# Shaping a minibinder for a Mut7-C RNase domain

Target, a Mut7-C RNase domain-containing protein from a Micrarchaeota archaeon: MRFLADAMLHRLCKWLRLLGYSCEYASPEKKDDEIIRWASREKLALLTRDEEMAQKARDYCKTLLLHSNDFQEQAKEVFRAMRLKPRKTPSRTTCPECNSPLSKVTKAEVKGRVWPYVFKHRRDFWECRGCGRIYWKGSHWTGIKKTLGRMASTN

Starting design, an 80-residue minibinder: MIPDEFIEKIFNKLSEMDLEGELAITVPGEPPYAVMTLGLESLQPIKSDEEFKKFKSLNKSFELTDEDGKTYVFDVYEKQ

Modelled complex:
């Protein structure tokens, strides 16, 4: 499932990318009809908090109206509504910055390109194919994924 | 350059402040640094004024002290 987030949902968009789902971001200057045509053309699921936008879009693309202001709660709404689970590996994650694919890279490939402390204390690295930024798992990675996984489960 | 001993401490301070996502930090004598702290982590210099203009100050700061007792004050920004 690929998503398109409207301007109010920029942080949710980055969370979805982190959790293993491609999410395009509609910048604030884009008009509603432009966004709907984009979602329809590329078969993206449109995410919005705007009821009028959601009503306009429903005939053209899969649309989800979100109710919370908090992006963690918004992510739960998306996962429950779409029956999705967070993916466990960054290799399926898109870049939080630019939505380009991440590629796993070897520790040898990042030697001299990351801080010595990071190089010493992290084993796994990913590089964005679009912007070149290097990522590693934060100390809270597993806890965040578990929390969102539990929250996305149906009860 | 930000001392290597500060790297883990920076991420811990941002977590203690409940700050996450795409941030920037500044400290006197250094260029701004872009920080990602949303599960995945990244810390890299911001090389252009145009890129740094995308961030706005949160009017929040934190302090780190090196092994010699010298204190450094970091100001925190959030990407718009």
């Amino acid at each position: 499932m690929r998503f398109l987030a409207d301007a109010m949902l920029h942080r949710l968009c980055k969370w979805l990318r982190l959790l293993g789902y491609s999410c395009e971001y509609a910048s604030p200057e884009k008009k509603d009809d432009e966004i709907i045509r984009w979602a329809s053309r590329e078969k993206l699921a449109l995410l919005t908090r705007d009821e009028e936008m959601a009503q306009k879009a429903r005939d053209y693309c899969k649309t989800l109206l979100l109710h919370s202001n908090d992006f963690q709660e918004q992510a739960k709404e998306v996962f429950r509504a779409m029956r999705l689970k967070p993916r466990k590996t960054p290799s399926r994650t898109t870049c939080p910055e630019c939505n380009s694919p991440l590629s796993k890279v070897t520790k040898a490939e990042v030697k001299g390109r990351v801080w010595p402390y990071v190089f010493k204390h992290r084993r796994d690295f990913w590089e964005c194919r679009g912007c070149g930024r290097i990522y590693w798992k934060g100390s809270h990675w597993t806890g965040i994924k578990k929390t969102l996984g539990r929250m996305a489960s149906t009860n | 350059m930000i001392p290597d001993e500060f790297i883990e401490k920076i991420f811990n301070k941002l977590s203690e402040m409940d700050l996450e996502g795409e941030l920037a930090i500044t400290v006197p004598g250094e260029p701004p640094y872009a920080v990602m702290t949303l599960g995945l982590e990244s810390l890299q210099p911001i090389k252009s004024d145009e890129e740094f203009k995308k961030f706005k100050s949160l009017n929040k700061s934190f302090e780190l002290t090196d092994e010699d007792g010298k204190t450094y004050v970091f100001d925190v920004y959030e990407k718009q």

The site spans the target's strand around R133–K137, an aromatic patch at W115 and Y117, and a helix bearing R11, K14, W15 and L18. All structures and outcomes here are computed, so they are plausible but untested. Substitutions are always in the binder, and each variant is compared with the running best, initially the starting design.

## 1. What does E20A/M36K/E41D do?

Prediction: Affinity falls sharply. The model cannot place this variant reliably, so its contacts are unknown. Originally, M36 in strand 2 rests on target P96 and Y135, and E41 in strand 3 bonds to target W136 and R122, while loop residue E20 contributes little. A charge at 36 or shorter reach at 41 could be responsible.

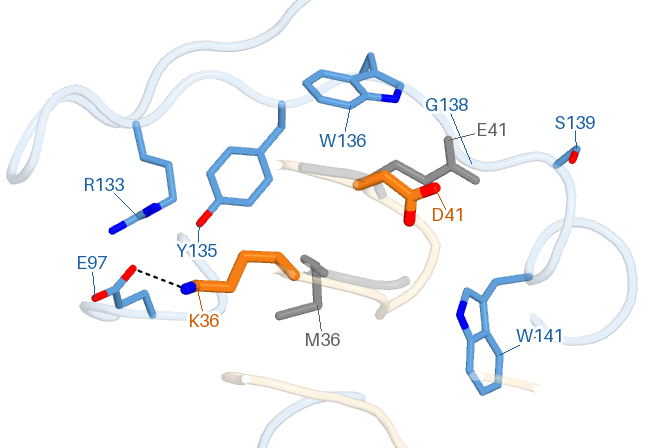
E41D and M36K near target Y135 and W136, with old side chains gray, new ones orange and target residues blue. Dashes in these pictures mark polar contacts in a single prediction; only those that persist from model to model count as bonds in the text.

## 2. How does I7K/G39A/E41I/S42T fare?

Prediction: It is far less likely to bind, by the model, and its position is uncertain. Loop residue G39 and strand residues E41 and S42 normally hydrogen-bond along the target's strand, which added bulk or branching might disturb. I7K also puts a charge where helix 1 meets target W115 and Y117.

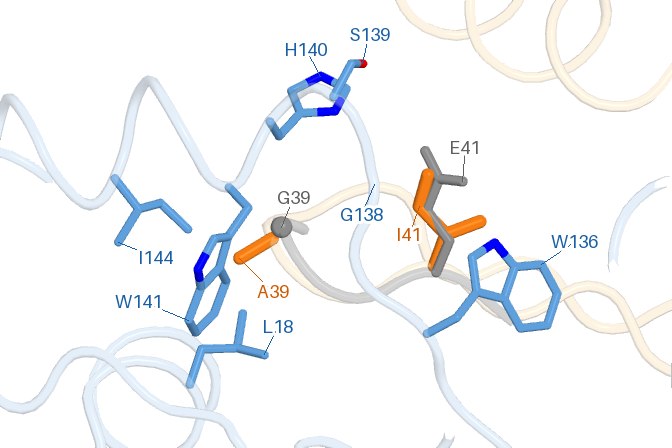
E41I and G39A beside target W136, G138 and W141.

## 3. What follows from D4N/E8M/L38V/E41A?

Prediction: A large loss, with no dependable arrangement of the complex. In the running best, D4 and E8 in helix 1 hydrogen-bond to target Y117, and loop residue L38 lies against target K14, W15 and L18. With E41 also truncated, no single cause can be separated.

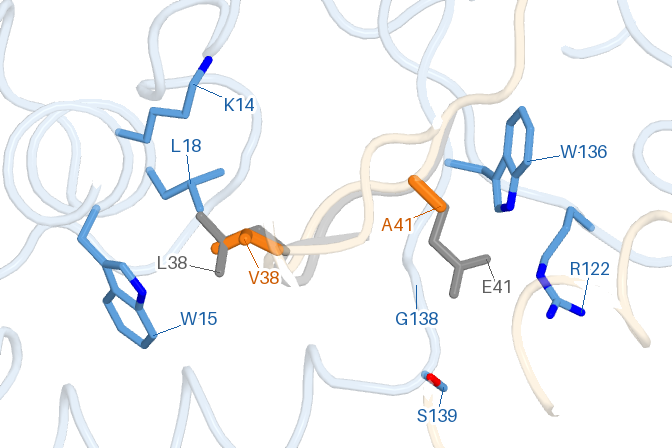
E41A and L38V with target K14, W15, L18 and W136.

## 4. What about Y33D/E41Q/L43F?

Prediction: The combination is neutral and is not kept. Q41, as long as glutamate but uncharged, retains the hydrogen bonds to target W136 and loses the R122 salt bridge. D33 in strand 2 leaves target W115, while F43 in strand 3 touches both tryptophans, perhaps compensating.

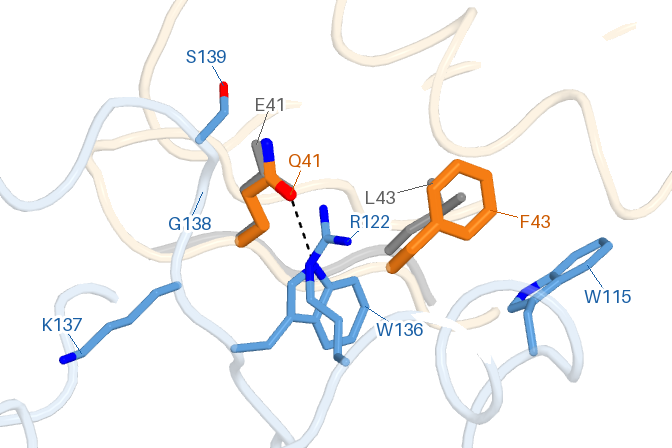
E41Q and L43F near target W115, R122 and W136.

## 5. Where does D4E/S15N/L40A lead?

Prediction: Binding is expected to be much weaker, and no reliable structure emerges. L40 in strand 3 ordinarily nestles among target L18, P90, Y135, K137 and W141, a pocket alanine would probably underfill. Lengthening D4 could also matter, whereas S15 in helix 1 only grazes target H140.

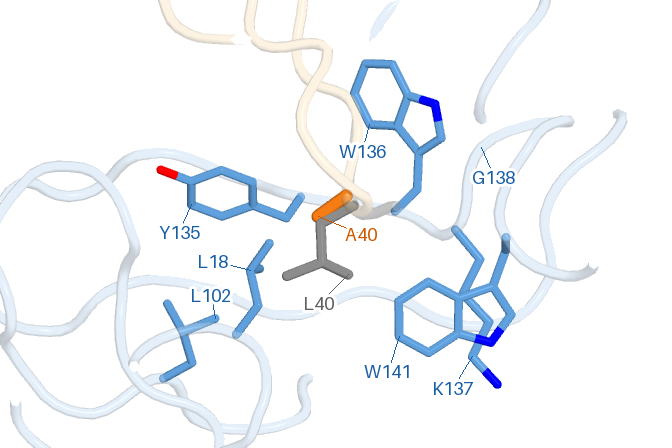
L40A among target L18, Y135 and W141.

## 6. What does I7V/S15D/A34V/L43I change?

Prediction: Affinity stays about level, and the running best stands. V7 remains on target W115 but trades Y117 for V118. D15 hydrogen-bonds to target H140, V34 in strand 2 meets R133, and I43 reaches W136. Binder M1 leaves W115 and E22 loses its K14 salt bridge, so gains and losses may cancel.

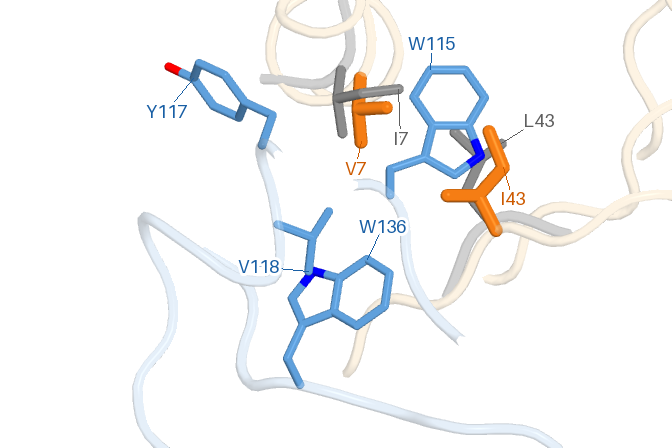
I7V and L43I beside target W115, V118 and W136.

## 7. How does E5K/M36A/N59D compare?

Prediction: This variant is neutral and is set aside. Positions 5, in helix 1, and 59, in a loop, make no lasting target contact. A36 gives up target P96 and merely brushes R133 and Y135, suggesting that methionine's bulk is dispensable.

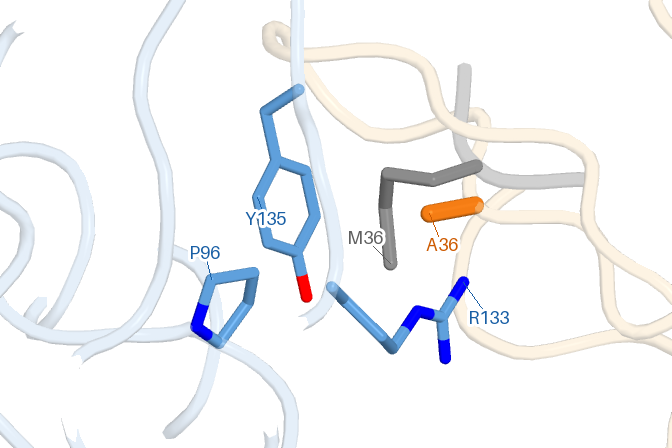
M36A near target P96, R133 and Y135.

## 8. What comes of E8K/M36A/L38M?

Prediction: Affinity rises, and this becomes the running best. K8 lies against target Y117 without glutamate's hydrogen bond, A36 touches Y135, and binder D4 gains contact with W115. M38 keeps leucine's partners, K14, W15 and L18, and its flexibility may improve the fit. Since M36A appeared in a neutral variant, the other substitutions are likelier contributors, though neither is isolated.

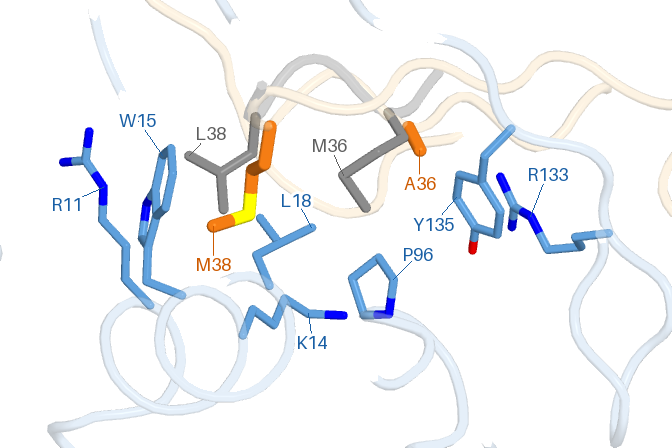
L38M and M36A with target K14, W15, L18 and Y135.

## 9. What is the effect of S15K/E22S/V35P/Y72H?

Prediction: It binds more tightly in the model, and all four substitutions carry forward. In the loop, E22 sat near the like-charged target E97. S22 hydrogen-bonds to it instead, plausibly relieving repulsion, though a salt bridge to R133 is lost.

Binder D18 replaces E20 as the salt-bridge partner of target R11, G21 bonds to K14, and K15 bonds to S139. P35 in strand 2 scarcely reaches the target, and H72 in strand 6 stays clear. The credit cannot be divided.

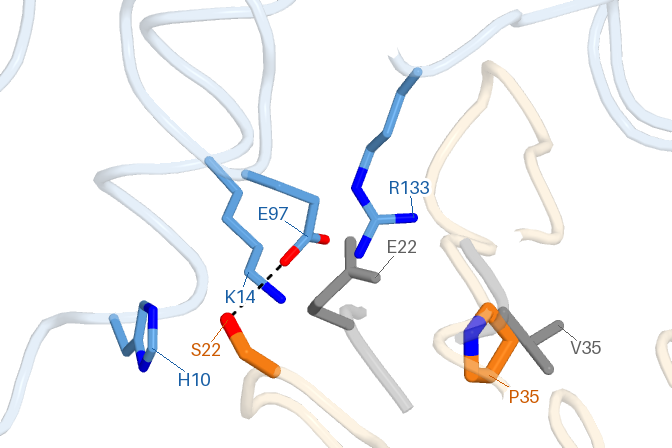
E22S and V35P near target K14, E97 and R133.

## 10. What happens with E41D/P45E/N59D?

Prediction: The set is strongly deleterious. D41 preserves backbone pairing with target W136 but loses the side-chain hydrogen bond, presumably because it is shorter. The binder's N-terminal residues also slip off W115, although new contacts form further along helix 1. Positions 45, in strand 3, and 59 remain outside the interface.

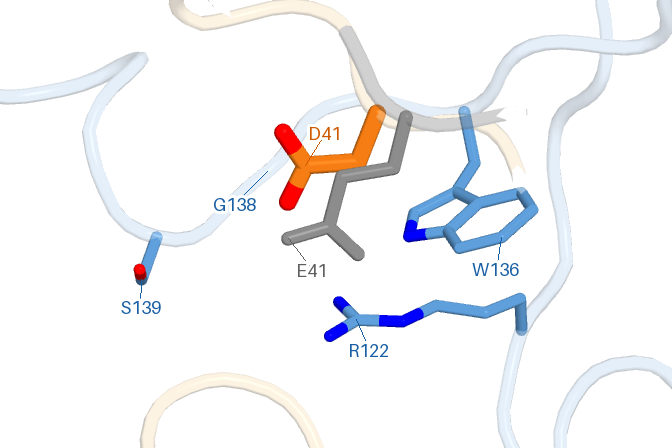
E41D beside target R122, W136 and G138.

## 11. How does strand 3 respond to E41Q/L43I/Q44E?

Prediction: It yields a binder with weaker modelled affinity. Q41 keeps its bonds to target W136, I43 adds contact there, and E44 bonds to the I134 backbone. Binder K15 loses its bond to S139, but the contacts do not clearly explain the decline.

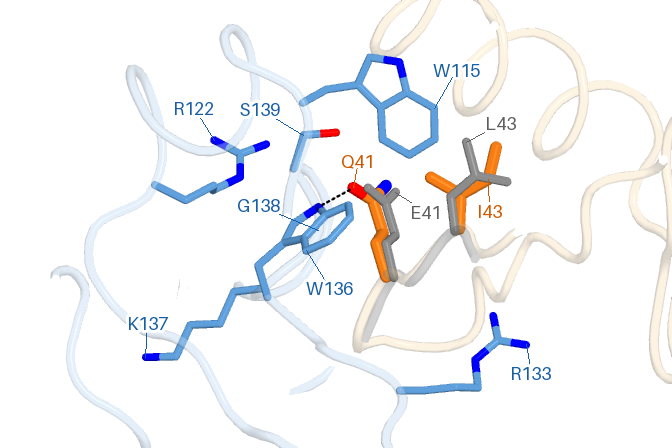
E41Q and L43I with target W115, R133 and W136.

## 12. What does Y33I/P35E/M38F/L43V bring?

Prediction: A loss of affinity. F38 touches target K14 and P96, abandoning methionine's contacts with R11, W15 and F71, so a rigid ring may fit poorly here. Binder D18 releases R11 as E20 takes over. I33 and V43 still meet target W115, and E35 remains peripheral.

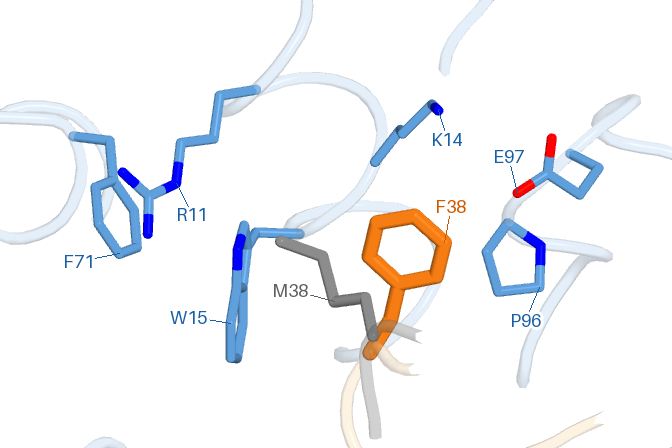
M38F among target R11, K14, W15, F71 and P96.

## 13. How does I2L/D4S/K8L/A34F perform?

Prediction: By the model, it is less likely to bind. L2, in the N-terminal loop, loses a backbone hydrogen bond to target W115. S4 still touches Y117 but loses the bond to its backbone and the contacts with W115 and P116. L8 reaching R122 and F34 leaning on R133 apparently do not compensate.

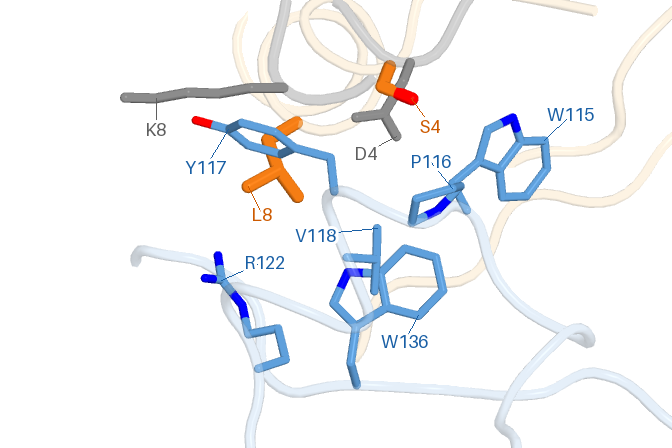
D4S and K8L near target W115, P116, Y117 and R122.

## 14. What results from E5K/P45E/N59D?

Prediction: Affinity is essentially unchanged, so the running best remains. None of these positions holds a steady target contact, though binder Q44 gains a bond to the target's C131 backbone. Because P45E and N59D are tolerated here, E41D becomes the likely cause of the loss in variant 10.

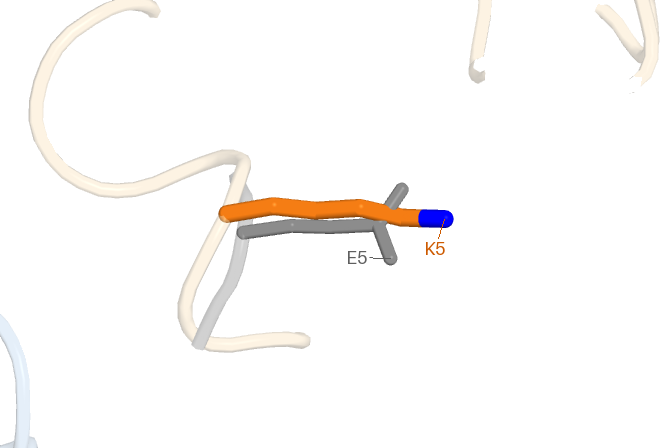
E5K, with no target residue close enough to draw.

## 15. What should we expect of D4V/K15H/Q44Y?

Prediction: Much weaker binding. V4 cannot make aspartate's hydrogen bond to the target's Y117 backbone, and binder M1 and I2 both release W115. H15 switches from target S139 to H140, while Y44 stays against R133. As in variant 13, a loosened N-terminus is a plausible cause.

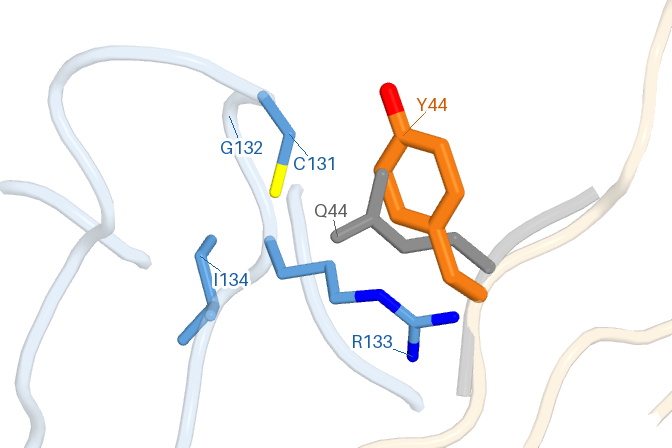
Q44Y beside target G132, R133 and I134.

## 16. What does I7N/K8E/P35V/E41Q produce?

Prediction: Affinity drops steeply. Polar N7 replaces a hydrophobic side chain beside target W115 and loses Y117, while binder I2 and D4 lose their W115 contacts. E8 gains a salt bridge to target R122, Q41 keeps its W136 bonds, and V35 stays marginal. Disturbance of the aromatic patch may outweigh the new charge pair.

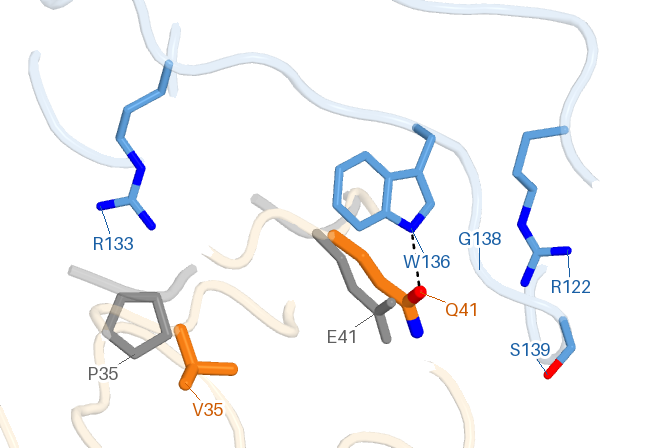
E41Q and P35V near target R122, R133 and W136.

## 17. Where does D4S/P35E/M38F/L40I land?

Prediction: It is strongly deleterious, and the model finds no trustworthy placement. D4S, P35E and M38F have each appeared in weaker variants. L40I additionally moves a branch next to the backbone, possibly misfitting the pocket of target L18, W126, Y135, K137 and W141.

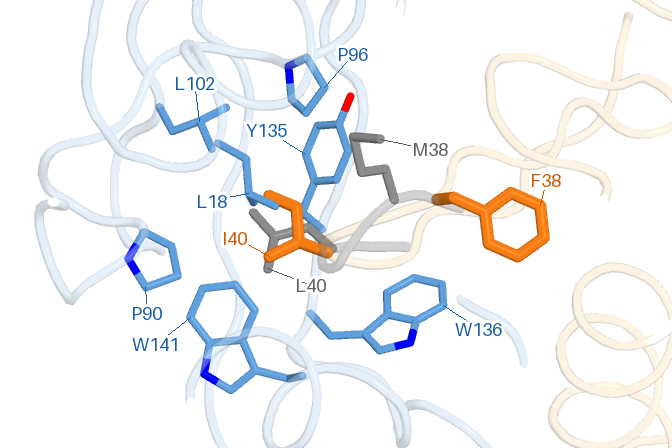
L40I and M38F with target L18, P96, Y135 and W141.

## The overall best

Variant 9 carries E8K/S15K/E22S/V35P/M36A/L38M/Y72H and is predicted to bind far more tightly than the starting design, with a confidently modelled interface.

Final sequence: MIPDEFIKKIFNKLKEMDLEGSLAITVPGEPPYAPATMGLESLQPIKSDEEFKKFKSLNKSFELTDEDGKTHVFDVYEKQ

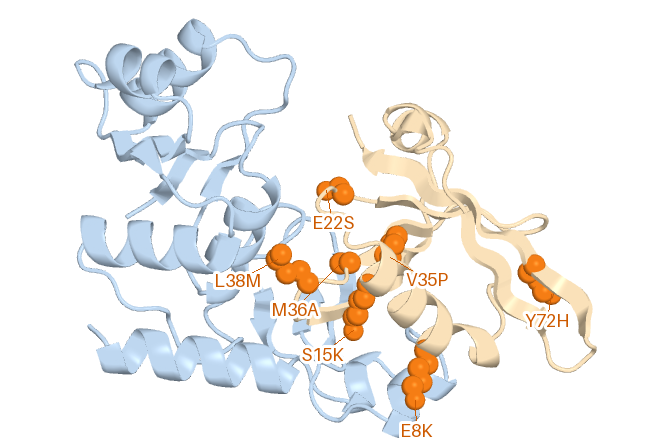
The final complex, with the target pale blue, the binder pale orange and side chains differing from the start as orange spheres.

## What this target wants

The predictions favor a binder strand paired with the target's I134–G138 stretch, with G39 and S42 hydrogen-bonding, leucine at 40 filling the pocket, and glutamate at 41 reaching W136. Glutamine preserves that reach but appears in no improved variant.

At the target's W115/Y117 patch, they favor aspartate at 4 and an aliphatic side chain at 7, supported by I2, Y33 and L43. Against the target's helix they favor flexible methionine at 38, with a small, uncharged polar residue at 22 facing E97. Alanine suffices at 36, and lysines at 8 and 15 accompany the predicted gains.

The changes to avoid are shortening 41, replacing D4 or L40, making 7 polar, and putting a ring at 38, though these lessons come from combined substitutions. Positions 5, 45 and 59 appear tolerant of changes in charge.